The target is a HIT domain-containing protein from Streptomyces: MCANDYTSDDIGWGILLRRGEAANAYLWRQGQVRGYCVLIHRGAPHVAEPTDLPEADAAAYWRDTLALGRALTAFYEPVKMNYSTLGNVVPHLHSHVCPRYAGESDPAPGGPLPWEVLGGGRQDEAQLLADASALRVLLGDA

The starting binder is a nanobody, numbered sequentially along its chain: QVQLVESGGGLVQAGGSLRLSCAASGSLFRVSSRGWYRQAPGKQRELVAAIFRDGKIAYADSVKGRFTLSRDNAKNTVYLQMNSLKPEDTAVYYCNVFKRNSYWGQGTQVTVSS

The two are predicted to dock like this:
């Protein structure tokens, strides 16, 4: 996997939602969490840390993060949004942006999502495409 | 038990109008977000119009100005008023509730003849 694979429109693990100011937003295809998204900075060869960004680019990345968070909030009606910028496995700058739901459907109440719930089989493809269609419309208004 | 009931589809001449209804029953009468999607043969299901939790309404570019989404909270029903219909609007129209567990209606056929 090269740096360009992180920003490709043709990514097997995710559906492109928006090419933003500084980053691309993708809807994750796998796991147990509907609406799980990944925001990937477009820097090439790469940027590893958000603190390495010039101030204007960092602001643009954060605006992209907020636009994605607003769309997910409006569409999925979560009880809380989670925003995680990690990088322990893939060092290129990216952020996990995902809705958390109440009650019966929260796989890790009170804590961060365990990595296991992001793996496994693919989510229903027809539902993923329908969600992506709506999220693209919401993100077009951002 | 949750059920979405769609109605209002049919055959109409180009330039005509239809009004689709999506009534929710059971524990869904307080659902904030709902939308209409459509699927033509051989194509992916796409958003047509949606009302979201914050009250904003979004339309696909292809239907802006021609379709109007509205909600009647007392009847727990969402309406799609479709004016100036074109043959390209021919599709099965589906209502969907936007929640963690997706709820779909059965679909209603809209056929626009020239």
């Amino acid at each position: 996997m090269c740096a360009n694979d992180y920003t490709s429109d043709d990514i097997g693990w995710g559906i492109l939602l928006r090419r933003g100011e500084a980053a691309n937003a993708y809807l994750w295809r796998q796991g147990q969490v509907r609406g799980y998204c990944v925001l990937i900075h477009r820097g090439a060869p790469h940027v590893a840390e958000p603190t390495d960004l010039p101030e204007a680019d960092a602001a643009a990345y954060w605006r992209d993060t907020l636009a994605l968070g607003r769309a997910l909030t409006a569409f999925y009606e979560p009880v809380k949004m989670n925003y995680s910028t990690l990088g322990n496995v893939v060092p290129h700058l990216h952020s996990h942006v995902c809705p958390r739901y109440a009650g019966e459907s929260d796989p890790a109440p009170g804590g961060p999502l365990p990595w296991e719930v992001l793996g496994g089989g693919r989510q229903d493809e027809a539902q993923l495409l329908a969600d992506a269609s709506a999220l693209r419309v919401l993100l077009g208004d951002a | 038990q949750v059920q979405l009931v769609e109605s209002g589809g049919g055959l109409v001449q180009a330039g005509g109008s239809l009004r689709l209804s999506c009534a929710a029953s059971g524990s869904l009468f307080r659902v904030s977000s709902r939308g209409w999607y459509r699927q033509a043969p051989g194509k992916q299901r796409e958003l047509v119009a949606a009302i979201f939790r914050d009250g904003k309404i979004a339309y696909a570019d292809s239907v802006k100005g021609r379709f109007t989404l509205s909600r009647d909270n007392a009847k727990n029903t969402v309406y799609l008023q479709m004016n100036s219909l074109k043959p390209e609007d021919t599709a099965v129209y589906y209502c969907n509730v936007f929640k963690r567990n997706s709820y779909w209606g059965q679909g209603t056929q809209v056929t626009v003849s020239s």

All structures and outcomes here are computed rather than measured, with the effect of each swap inferred from a predicted complex.

## Variant 1: R53I and S102K

Binder Arg53 rests against target Glu77, and binder Ser102 hydrogen-bonds to target Gln127. Swapping them for isoleucine and lysine is predicted to leave the binder holding the target less tightly. No reliable binding mode emerges, so neither swap can be singled out. The starting design remains the parent sequence, on which the next variant is built.

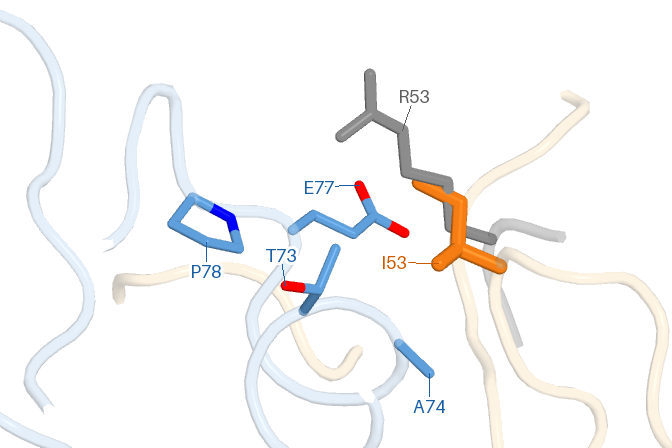
R53I near target Thr73, Ala74, Glu77 and Pro78, with the old side chain gray, the new one orange and target residues blue. Dashes in these pictures mark polar contacts in a single prediction; a bond that most other predictions lack is treated as absent in the text.

## Variant 2: F98W and R100K

In the binder's CDR3 loop, Phe98 lies against target Phe75, while Arg100 contacts target Tyr101 and hydrogen-bonds to Arg34 and Ser105. The F98W/R100K variant is predicted to bind far better and becomes the parent sequence.

Trp98 keeps the aromatic contact and adds a hydrogen bond to the backbone of target Phe75, while Lys100 only grazes the target. Binder Arg53 gains a salt bridge to target Glu77, and binder Lys99 loses a backbone hydrogen bond to target Arg34. Tryptophan's ring NH, a donor that phenylalanine lacks, may contribute, though this pair cannot apportion the gain.

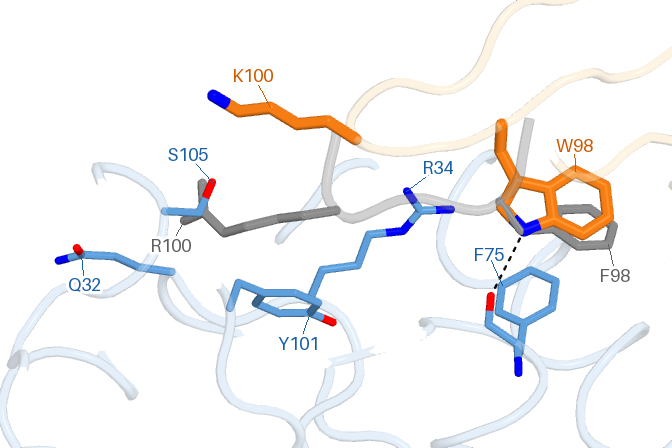
F98W and R100K beside target Arg34, Phe75, Tyr101 and Ser105.

## Variant 3: F52L and K100R

F52L shrinks a CDR2 residue that meets target Ala74, Phe75 and Leu138, and K100R restores arginine at a lightly engaged position. The variant shows essentially unchanged predicted binding and is not kept. Leu52 retains only the Ala74 contact, while Arg100 regains a backbone hydrogen bond to target Arg34. The effects may be small, or they may cancel.

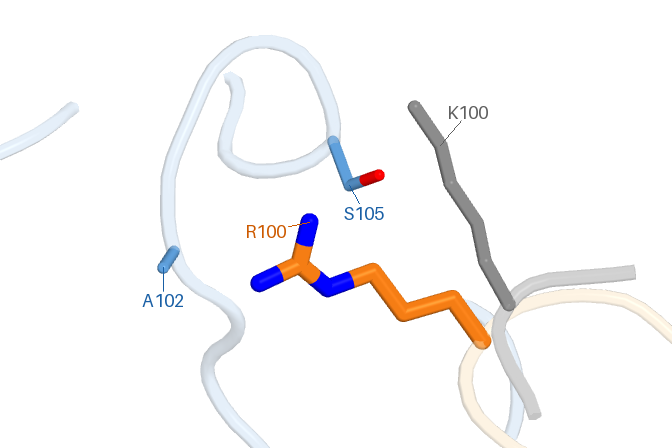
K100R near target Ala102 and Ser105.

## Variant 4: W98F

Binder Trp98 both touches target Phe75 and hydrogen-bonds to its backbone. Returning it to phenylalanine is expected to loosen binding, so the parent sequence stands. The packing survives but the hydrogen bond goes, and renewed contacts from binder Lys99 and Lys100 apparently do not compensate. In this version of the loop, the indole's bond seems useful.

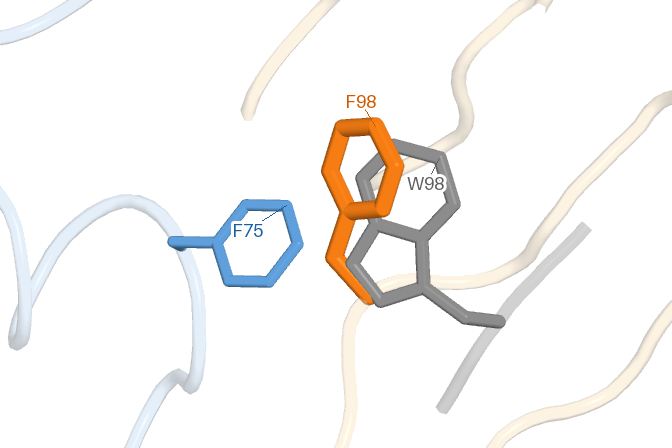
W98F beside target Phe75.

## Variant 5: W98F and K99G

The same swap beside target Phe75 now comes with glycine in place of binder Lys99, which has no lasting target contact. This variant is predicted to bind better and becomes the parent sequence.

Gly99 makes a backbone hydrogen bond to target Arg34 and pairs, main chain to main chain, with target Phe75. Binder Lys100 pairs likewise with target Tyr76 and touches Tyr101, although binder Arg53 loses its packing against target Glu77. Only K99G separates this variant from the previous one, so the glycine earns the credit. Its flexibility and lack of a side chain probably let the backbones approach closely.

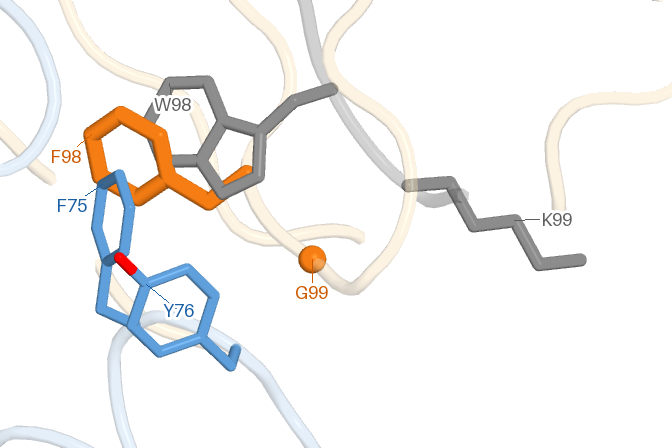
W98F and K99G beside target Phe75 and Tyr76.

## Variant 6: S33Y and F98M

Ser33, in the binder's CDR1, hydrogen-bonds to target Glu77, and binder Phe98 meets target Phe75. The S33Y/F98M variant shows much poorer predicted binding and is dropped. It cannot be placed on the target with confidence. Tyrosine may crowd the site, or methionine may substitute poorly for a flat ring.

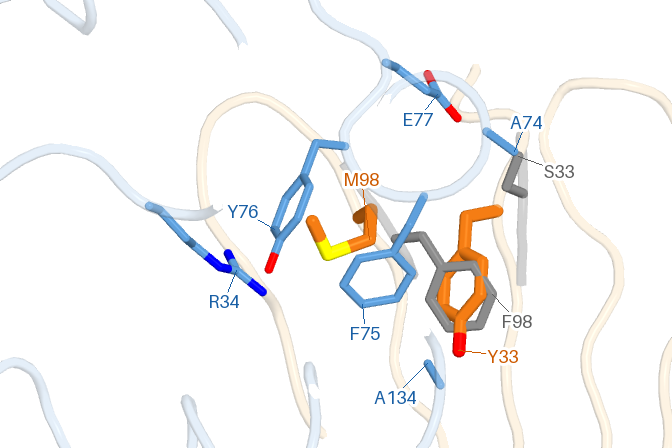
S33Y and F98M near target Arg34, Phe75, Tyr76 and Glu77.

## Variant 7: S33P

Proline at binder position 33 removes the serine that hydrogen-bonds to target Glu77. The swap is predicted to tighten binding and joins the parent sequence. Pro33 sits against Glu77 without the hydrogen bond. The contacts alone do not explain the gain, but proline may stiffen CDR1 in a suitable shape.

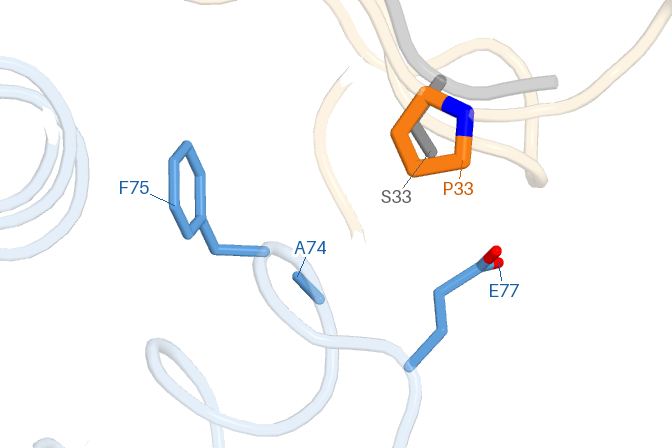
S33P near target Ala74, Phe75 and Glu77.

## Variant 8: P33G and F52L

Binder Pro33 touches target Glu77, and binder Phe52 covers target Ala74 and Leu138. The P33G/F52L variant is computed to bind about as well, leaving the parent sequence in place. Leu52 keeps these nonpolar contacts. Binder Gly33 and Ser32 now hydrogen-bond to Glu77, perhaps offsetting the loss of proline and of a hydrogen bond from binder Trp104 to target Gln127.

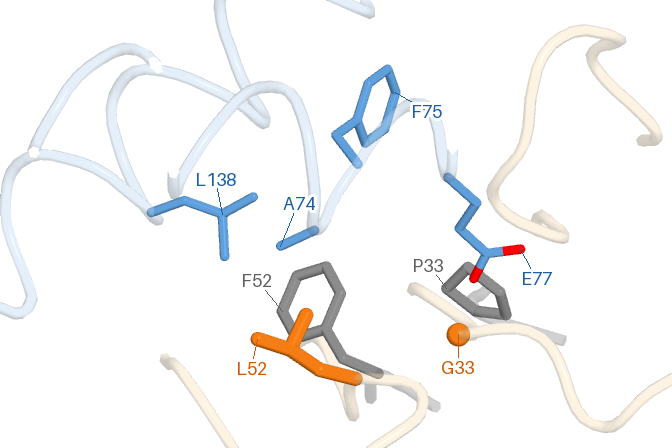
P33G and F52L near target Ala74, Phe75, Glu77 and Leu138.

## Variant 9: N101K

Binder Asn101, in CDR3, only brushes target Arg34. The N101K variant shows little change in predicted binding and is not carried forward. Lysine makes equally slight contact, which probably explains why its positive charge is tolerated near an arginine.

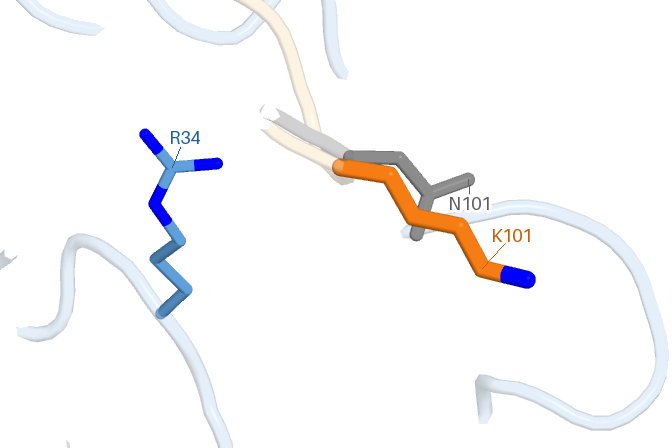
N101K near target Arg34.

## Variant 10: F98V and G99Y

Binder Phe98 packs against target Phe75, while Gly99 bonds to that residue's backbone and to target Arg34. Together, F98V and G99Y are expected to leave binding far weaker, and they are discarded. No dependable complex is predicted. Valine removes an aromatic surface and tyrosine adds bulk where the backbones meet, so either could be responsible.

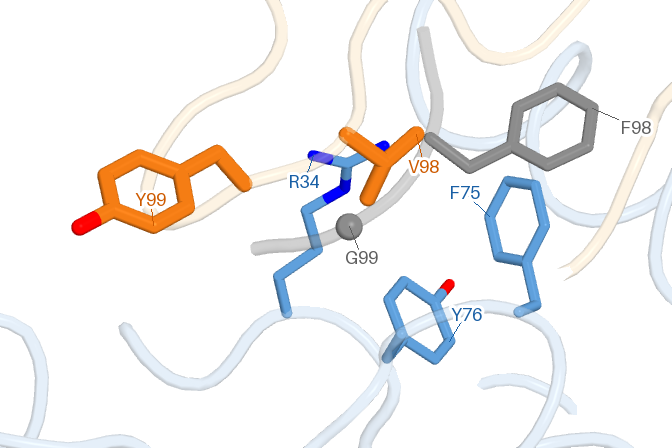
F98V and G99Y beside target Arg34, Phe75 and Tyr76.

## Variant 11: F98G and G99T

The same binder residues, both engaging target Phe75, become glycine and threonine. The variant is predicted to bind far worse, and the parent sequence stays.

Gly98 hardly reaches the target. Thr99 keeps the bond to target Arg34, but the main-chain pairing with target Phe75 and Tyr76 disappears. Contacts shift elsewhere too: binder Pro33 leaves target Glu77, which forms a salt bridge with the binder's own Arg34, and binder Tyr37 loses its hydrogen bond to target Ala130. This stretch of CDR3 seems to help seat the whole binder.

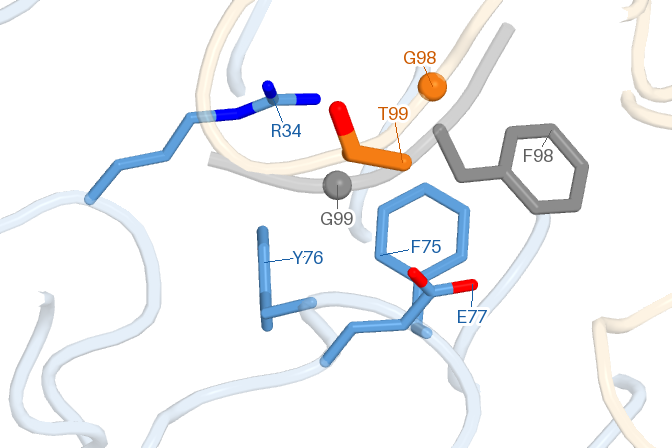
F98G and G99T near target Arg34, Phe75, Tyr76 and Glu77.

## Variant 12: R53H and F98R

Binder Arg53 forms a salt bridge with target Glu77, and binder Phe98 contacts target Phe75. The R53H/F98R variant shows much poorer computed binding and is set aside. Its position on the target is uncertain. A mostly neutral histidine could weaken the ion pair, while arginine would bring charge into a nonpolar contact.

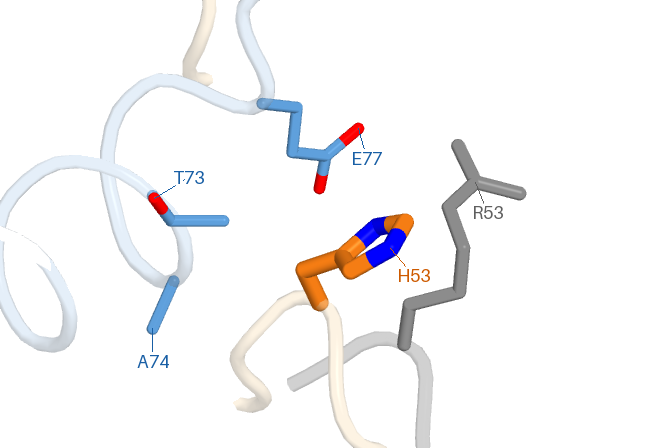
R53H near target Thr73, Ala74 and Glu77.

## Variant 13: G99R and K100P

Binder Gly99 and Lys100 pair with the backbone of target Phe75 and Tyr76. Swapping them for arginine and proline is predicted to weaken binding greatly, so neither is kept. No convincing binding mode remains. Arginine may obstruct the close approach, and proline both restricts the main chain and removes its NH donor.

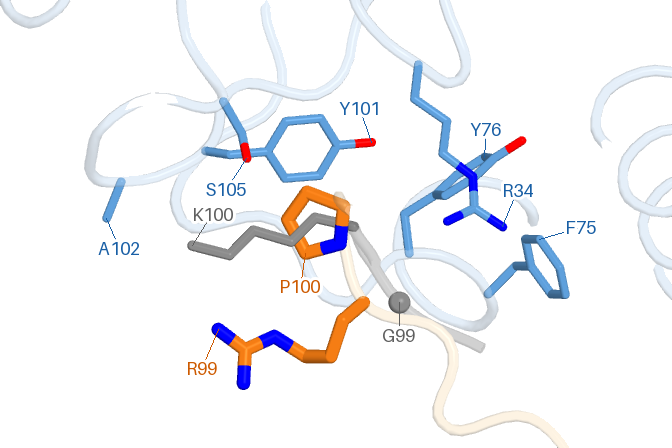
G99R and K100P near target Arg34, Phe75, Tyr76, Tyr101 and Ser105.

## Variant 14: F52L

Binder Phe52, against target Ala74 and Leu138, now becomes leucine with no other swap. The variant is predicted to bind about as well, and the parent sequence is retained. Leu52 reaches the same partners, although binder Trp104 again loses its bond to target Gln127. This nonpolar patch apparently does not require an aromatic ring.

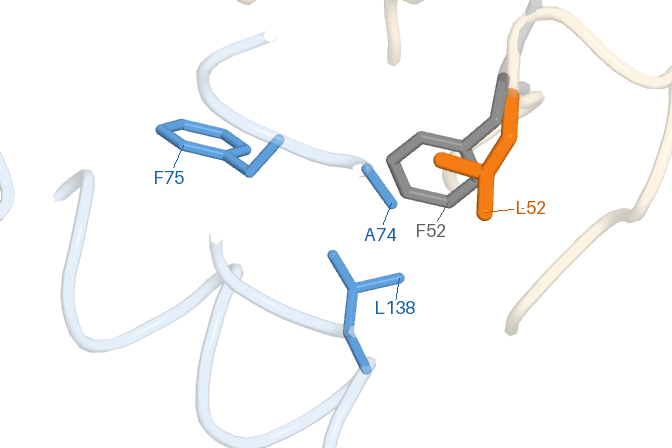
F52L beside target Ala74, Phe75 and Leu138.

## Variant 15: G99E

Glutamate replaces binder Gly99, whose backbone bonds to target Arg34 and Phe75. The variant shows far poorer predicted binding and is dropped. Despite the nearby positive charge of target Arg34, no trustworthy complex forms in the model. This single swap supports the inference that position 99 needs glycine's small size or backbone freedom.

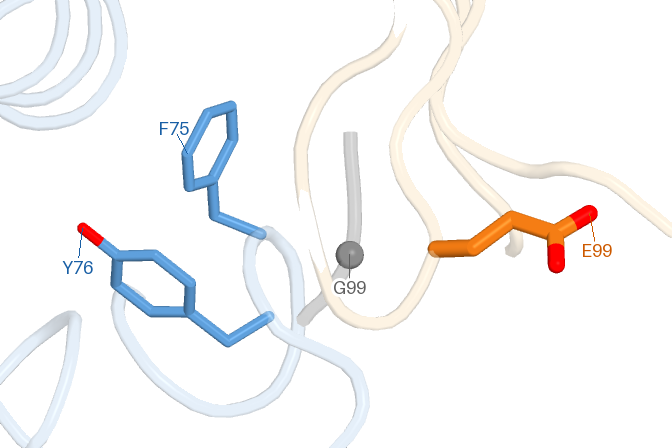
G99E beside target Phe75 and Tyr76.

## Variant 16: F98W

Binder Phe98, against target Phe75, again becomes tryptophan, now in a parent sequence carrying Pro33 and Gly99. The swap is predicted to leave the binder far less tightly bound and is not adopted.

Trp98 makes its hydrogen bond to the Phe75 backbone as before, but binder Gly99 and Lys100 lose their pairing with target Phe75 and Tyr76. The indole and the loop's main chain may compete for the same edge of the target. That would explain why tryptophan helps beside Lys99, where the pairing is absent, yet hurts beside Gly99.

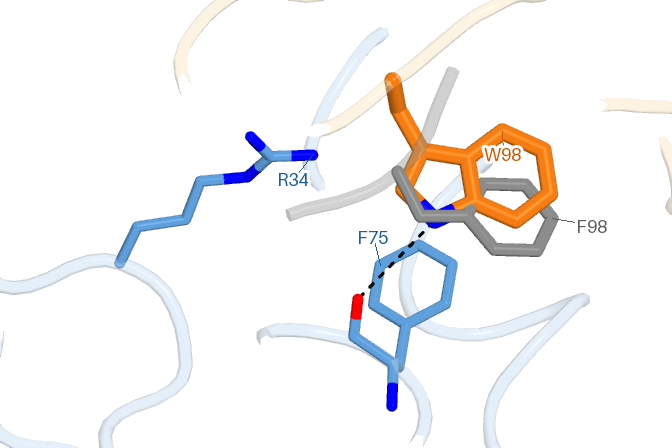
F98W near target Arg34 and Phe75.

## Variant 17: R53S and A58S

In the binder's CDR2, Arg53 forms an ion pair with target Glu77, and Ala58 just reaches target Val137. The double-serine variant is expected to bind about as well, so the parent sequence stands. Ser53 hydrogen-bonds to target Glu77 and Ser58 to target Asp141, which may together make up for the salt bridge.

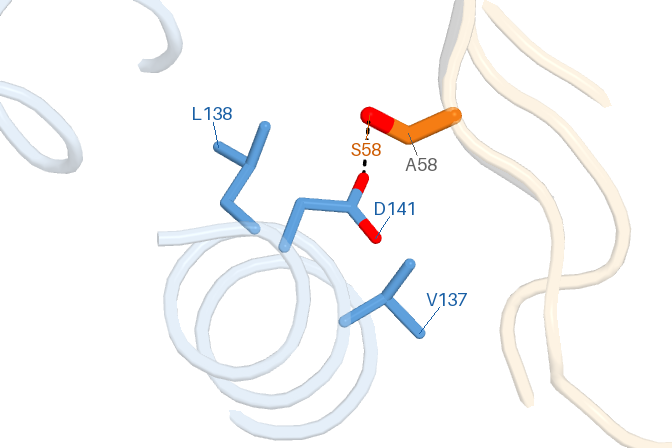
A58S near target Val137, Leu138 and Asp141.

## The resulting design

The best design is variant 7, which carries S33P, K99G and R100K: QVQLVESGGGLVQAGGSLRLSCAASGSLFRVSPRGWYRQAPGKQRELVAAIFRDGKIAYADSVKGRFTLSRDNAKNTVYLQMNSLKPEDTAVYYCNVFGKNSYWGQGTQVTVSS

It is predicted to bind far better than the starting nanobody, and its interface is modelled with confidence.

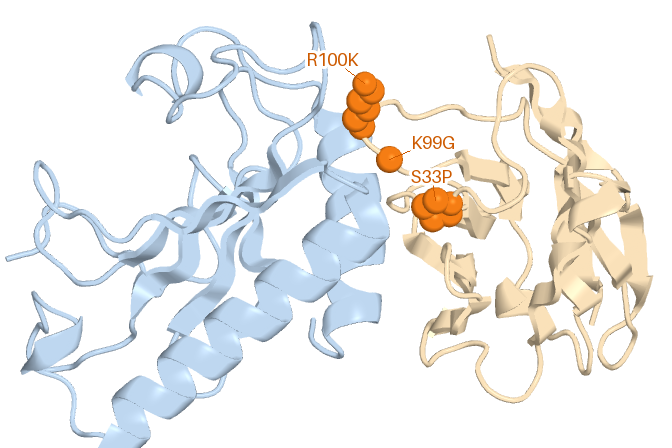
The whole final complex, with the target pale blue, the binder pale orange and side chains that differ from the start as orange spheres.

## What the target favors

The predictions chiefly favor a CDR3 whose backbone pairs with target Phe75 and Tyr76 and hydrogen-bonds to Arg34. On the binder, this calls for glycine at 99 and phenylalanine at 98, with Lys100 lying along target Tyr101 and Ser105.

Around that core, they favor proline over serine at binder position 33 and a hydrophobic residue, phenylalanine or leucine, at 52. Position 53 suits a polar partner for target Glu77: arginine, or serine when accompanied by Ser58. Binder Tyr37, Leu47, Ser102 and Trp104 engage the target's helical surface from Gln127 to Val137, though no variant isolates their preferences.

The predictions disfavor every tested replacement of Gly99, and tryptophan at 98 once that glycine is present. Nonaromatic residues at 98, tyrosine at 33 and proline at 100 also appear only in much poorer variants, although always alongside another swap. A new side-chain hydrogen bond seems a poor trade here if it displaces the backbone pairing.